The starting design is a helical minibinder of 66 residues, and the modelling cannot place it reliably on its target, the tail terminator from Salinispora.

Target sequence: MNLTDVMRDIAARLATIDDSWSVYPYPPGTVSAPAAVVSYPDTYTYDATYGRGSDELTLTVALVAGRVHDDSTRDQLSTWLAGTGDTSVKAGLEADEGNYTAFDSIHVAGVEFDTTTIGSNTHMVALVEVRIAGQGGQ

Starting binder: SEEEKKELVKFLMEFLLELIDMYMPEKAEEEKKEIESELAGASPEEKIKMLLKMMKDFVNMILENQ

Every gain, loss and tie described here, like every structure, is estimated by computer rather than measured. Each variant mutates the parent, meaning the best binder design so far.

## Variant 1: positions 22 and 66

M22->R puts a charge on the binder's first helix, and Q66->N shortens its last side chain. Neither original residue has a dependable contact. What do these mutations do?

Prediction: Binding is about unchanged. The binder still has no settled position, so there are no contacts to interpret, and the starting design remains the parent.

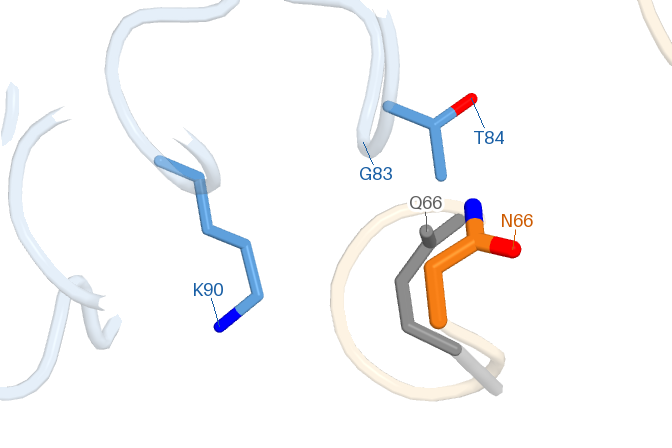
Q66->N near target G83, T84 and K90, with the old side chain gray, the new one orange and target residues blue. Here and below, any dashes link polar atoms that lie close in one sampled model; some don't hold up in repeat predictions, and the text doesn't count them.

## Variant 2: positions 7, 11 and 15

E7->L removes a charge from helix 1, while F11->Q and F15->Y add polar groups. With no established contacts for the old residues, which way does this go?

Prediction: The mutations are expected to hurt and are dropped. The placement remains too uncertain to show why.

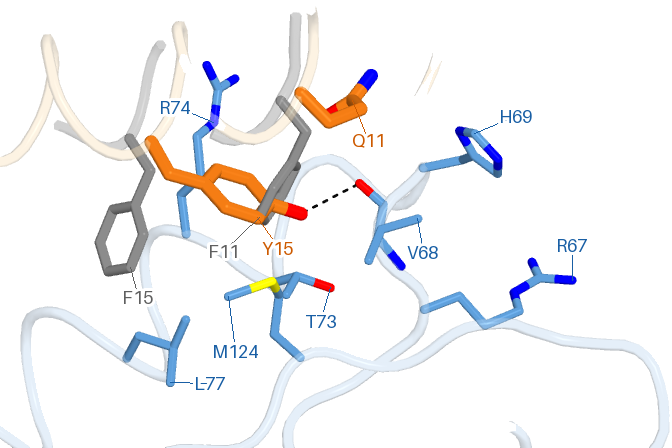
F15->Y and F11->Q, with target V68, H69, R74, L77 and M124.

## Variant 3: position 15

F15->L replaces a helix 1 ring, whose partners are undefined, with a smaller, branched hydrophobic group. Does the shape matter?

Prediction: It makes little difference to modelled binding. The binder again finds no reliable position, and the parent stays.

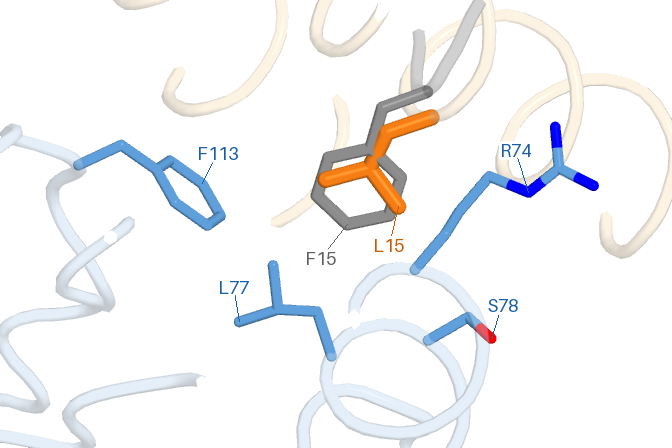
F15->L beside target R74, L77, S78 and F113.

## Variant 4: positions 18 and 63

E18->L makes helix 1 more hydrophobic, and L63->W adds a large ring to helix 3. Neither old residue has an assignable partner. How does the pair fare?

Prediction: The modelled interface improves, and this becomes the parent. The binder now has a defined position, with L18 against target R74. W63 nestles among target L81, K90, V108, G110 and V111 and hydrogen bonds to the L81 backbone. Tryptophan offers both a broad surface and a hydrogen bond donor, making it a plausible anchor, though neither mutation is tested alone.

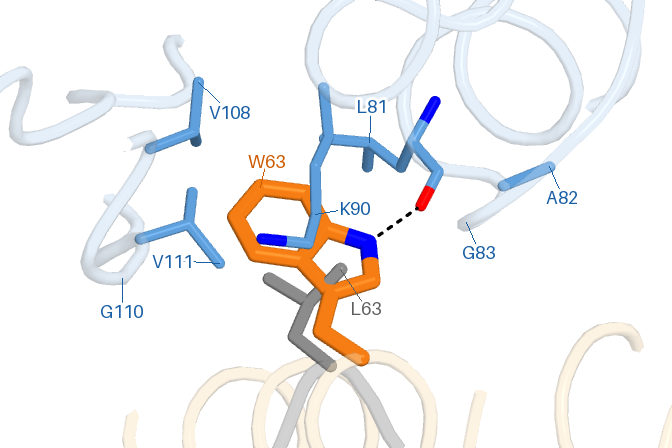
L63->W among target L81, K90, V108, G110 and V111.

## Variant 5: positions 12 and 56

On helix 1, L12 touches target M124. On helix 3, K56 forms a salt bridge with target E112. What follows from L12->Y and K56->L?

Prediction: Binding is reduced, and the parent is kept. The binder loses its defined placement. Leucine cannot pair with the charge of E112, and the tyrosine hydroxyl may be awkward to bury, so either could be responsible.

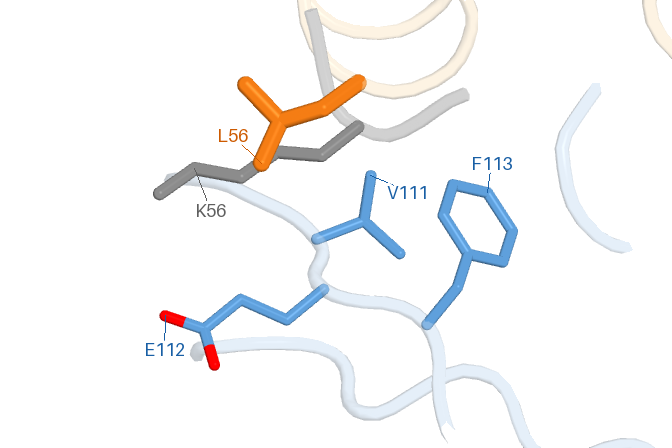
K56->L beside target V111, E112 and F113.

## Variant 6: position 15

In the current parent, F15 lies against R74, L77, S78 and L81 on a target helix. What does F15->L do in this setting?

Prediction: It is expected to help, and it is carried forward. L15 keeps all those partners except L81. Elsewhere, binder Y23 gains a hydrogen bond to the target G83 backbone, and binder L52 reaches target M124. The smaller side chain may let the helices settle better. Since the same mutation is neutral in variant 3, its value seems to depend on the binder already being seated.

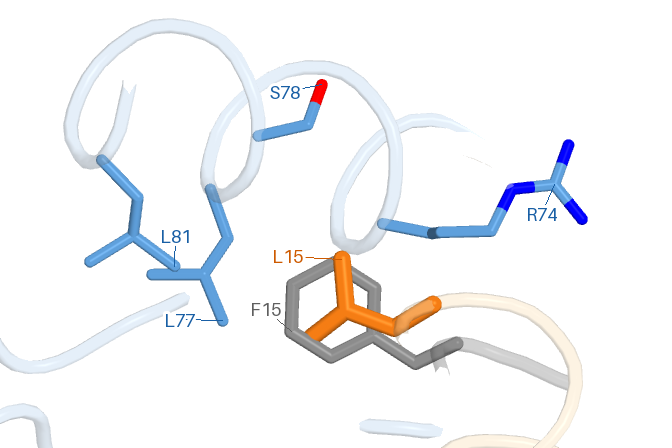
F15->L with target R74, L77, S78 and L81.

## Variant 7: positions 12 and 66

L12->Q makes the residue touching target M124 polar, and Q66->G removes a terminal side chain resting on target G83. How does the interface respond?

Prediction: Binding is essentially unchanged, and neither mutation is kept. Q12 still meets M124, while G66 has no lasting contact. Binder L8 and L52 gain contacts with target M124 and D114, respectively, perhaps offsetting any loss.

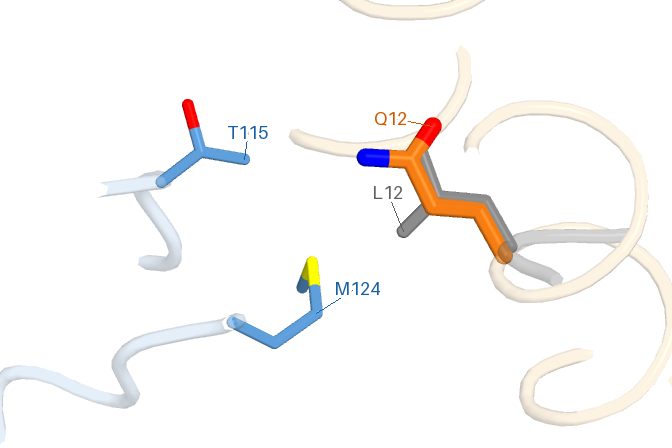
L12->Q near target T115 and M124.

## Variant 8: position 11

On helix 1, F11 spreads across target V68, T73, R74 and M124. What happens when F11->D brings a short acid near that arginine?

Prediction: The modelled interface deteriorates sharply, so the parent stands. D11 touches only target V68 and H69, and several neighboring contacts shift. The likely cost is lost hydrophobic coverage, together with a charge partly shielded from water beside valine.

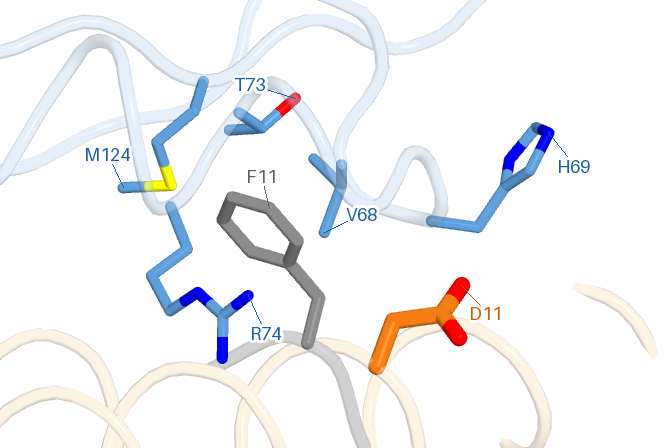
F11->D among target V68, H69, T73, R74 and M124.

## Variant 9: positions 7, 11 and 56

Here F11->D alters the same ring, joined by E7->R and K56->R. E7 only grazes target H69, while K56 pairs with target E112. What is the combined effect?

Prediction: Binding is greatly reduced, and the variant is discarded. D11 again reaches only target V68 and H69. R7 finds no steady partner, and R56 touches E112 without the salt bridge. Judging from variant 8, the aspartate could explain much of the loss.

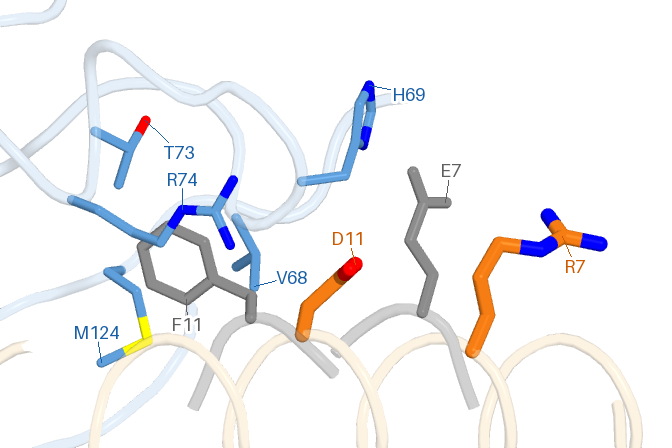
F11->D and E7->R, with target V68, H69, T73, R74 and M124.

## Variant 10: positions 8 and 11

L8 rests on target T115, one helical turn from F11 and its patch around target V68 and M124. How do the polar replacements L8->R and F11->S fare?

Prediction: They are expected to hurt badly, and the parent is retained. The binder can no longer be placed with confidence. Removing two neighboring hydrophobic groups at once may leave this end of helix 1 too little grip.

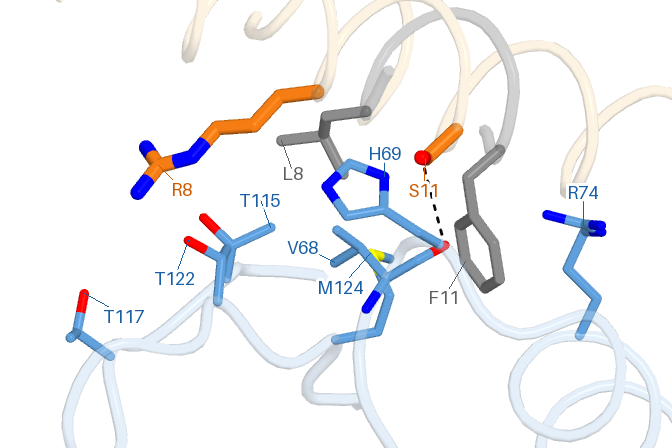
F11->S and L8->R near target V68, H69, R74, T115 and M124.

## Variant 11: positions 18, 22 and 66

Binder L18 lies on target R74 and S78, M22 brushes target S78, and Q66 touches target G83. What comes of L18->K, M22->F and Q66->E?

Prediction: Modelled binding is reduced, and none is adopted. K18 forms a salt bridge with target D75 but leaves R74, F22 has no stable contact, and E66 meets target G83 and K90. An exposed ring, or lysine near the positive R74, might outweigh the new charge pair.

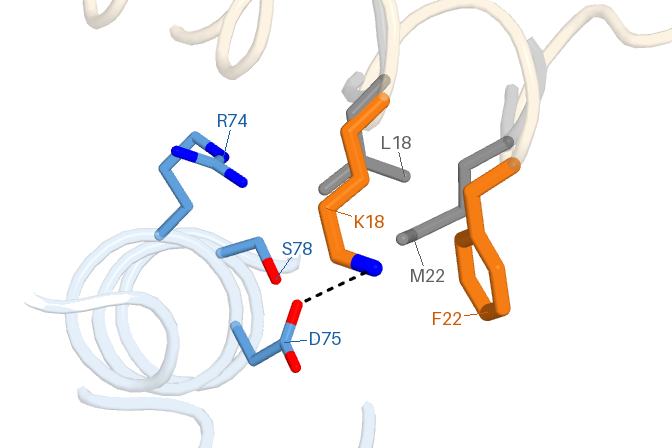
L18->K and M22->F beside target R74, D75 and S78.

## Variant 12: positions 7, 11, 14 and 18

E7->R, F11->S, E14->L and L18->Q remake one face of helix 1. In the parent, E7 skims target H69, F11 covers the patch around target V68, E14 has a salt bridge with target R74, and L18 touches target R74 and S78. Where does the balance fall?

Prediction: Binding is improved, and all four enter the parent. R7 rests on H69, while S11 touches V68 and hydrogen bonds to H69. L14 lies against R74, and Q18 hydrogen bonds to target R74, D75 and S78. These polar bonds and the new packing plausibly make up for the lost ring and salt bridge. Serine also appears in variant 10, so its surroundings seem to matter, and no single mutation earns the credit.

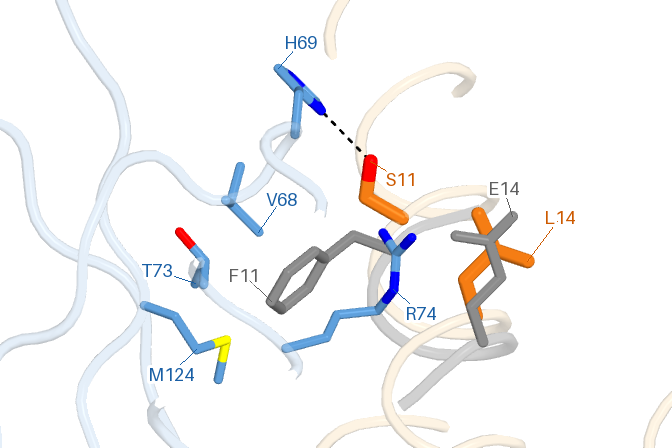
F11->S and E14->L, with target V68, H69, T73, R74 and M124.

## Variant 13: position 52

On helix 3, L52 meets F113 and D114 of a target strand. What does the larger ring of L52->F change?

Prediction: The modelled interface is neither clearly better nor worse, so leucine stays. F52 keeps both partners and adds target M124, an extra contact that apparently brings little net benefit.

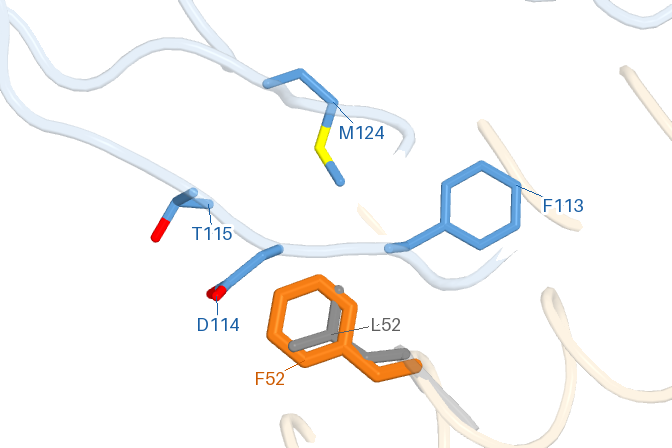
L52->F near target F113, D114, T115 and M124.

## Variant 14: positions 11 and 18

S11 hydrogen bonds to target H69, and Q18 to target R74, D75 and S78. What is the effect of S11->D with Q18->L?

Prediction: A large reduction in binding is expected, and the parent holds. D11 keeps the H69 bond and even gains a salt bridge with R74. L18 touches R74 and S78, but its side chain cannot hydrogen bond, which may account for part of the loss.

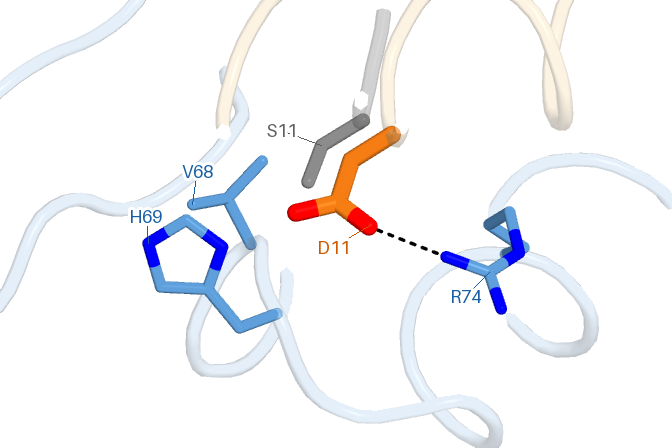
S11->D beside target V68, H69 and R74.

## Variant 15: position 11

Now S11->D comes alone, replacing the serine that sits against target V68 and H69. How does aspartate fare with Q18 in place?

Prediction: The modelled interface deteriorates, and serine is retained. D11 makes the same contacts, so they do not explain the result, though partly burying a charge may. The loss is milder than in variant 14, suggesting that glutamine serves better than leucine at position 18 in this background.

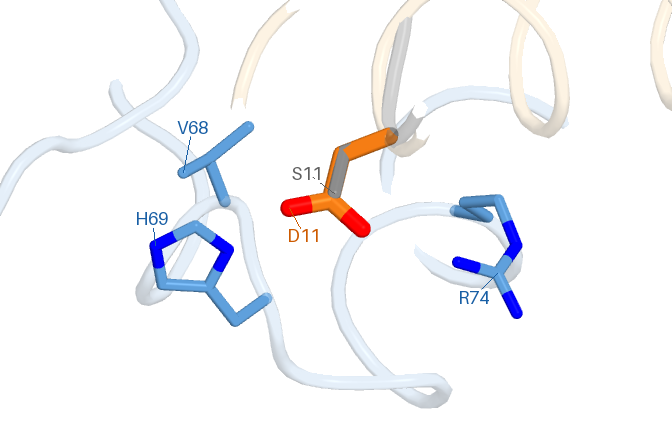
S11->D with target V68, H69 and R74.

## Variant 16: positions 8, 12 and 22

Along helix 1, L8 touches target V68, L12 touches target M124, and M22 lies on target S78 and A82. What results from L8->M, L12->F and M22->R?

Prediction: Together they are expected to help, and all are kept. M8 meets target H69, F12 spans target V68, T115 and M124, and R22 hydrogen bonds to target S78 and T79. Binder E4 gains a hydrogen bond to H69, while binder Y23 trades backbone bonds at target L81 and G83 for one at S78. The new ring may restore coverage once supplied by F11, and arginine suits the two hydroxyls, but their contributions are not separated.

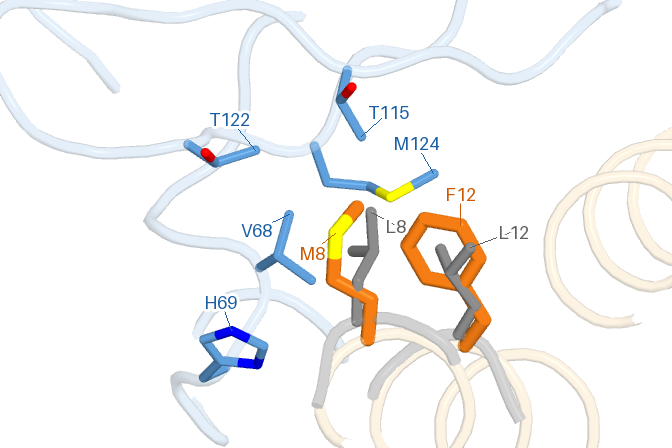
L12->F and L8->M among target V68, H69, T115, T122 and M124.

## What the target asks of a binder

Variant 16 is the best design overall, with a confidently modelled interface and predicted binding far above that of the start.

Final binder: SEEEKKRMVKSFMLLLLQLIDRYMPEKAEEEKKEIESELAGASPEEKIKMLLKMMKDFVNMIWENQ

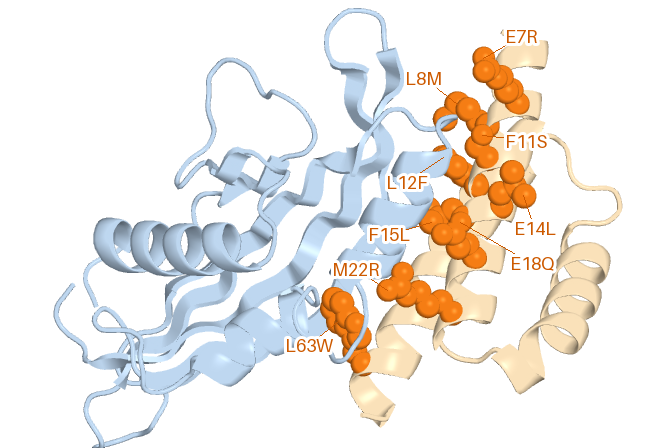
The whole final complex, with the target pale blue, the binder pale orange and side chains that differ from the start as orange spheres.

On helix 3, the predictions favor tryptophan at 63, seated between target L81 and the strand around V111. Binder L52, M55 and V59 provide hydrophobic cover for target F113, K56 pairs with target E112, and N60 bonds to the target V111 backbone, although positions 55, 59 and 60 are never varied.

On helix 1, they favor hydrophobic residues around target V68, L77 and M124, with leucine at 15 and, in the best combination, phenylalanine at 12. Binder L14 lies along target R74. Polar groups complete the face: a small, neutral serine at 11 for target H69, glutamine at 18 for target R74 and D75, arginine at 22 for target S78 and T79, and tyrosine at 23 for the nearby target backbone. Most of the new residues are supported only in combination.

The predictions argue most clearly against aspartate at 11. They also disfavor making 8 and 11 polar together, combining tyrosine at 12 with leucine at 56, and probably giving up the hydrogen bonds of Q18. An added contact or salt bridge is not enough by itself to improve predicted binding.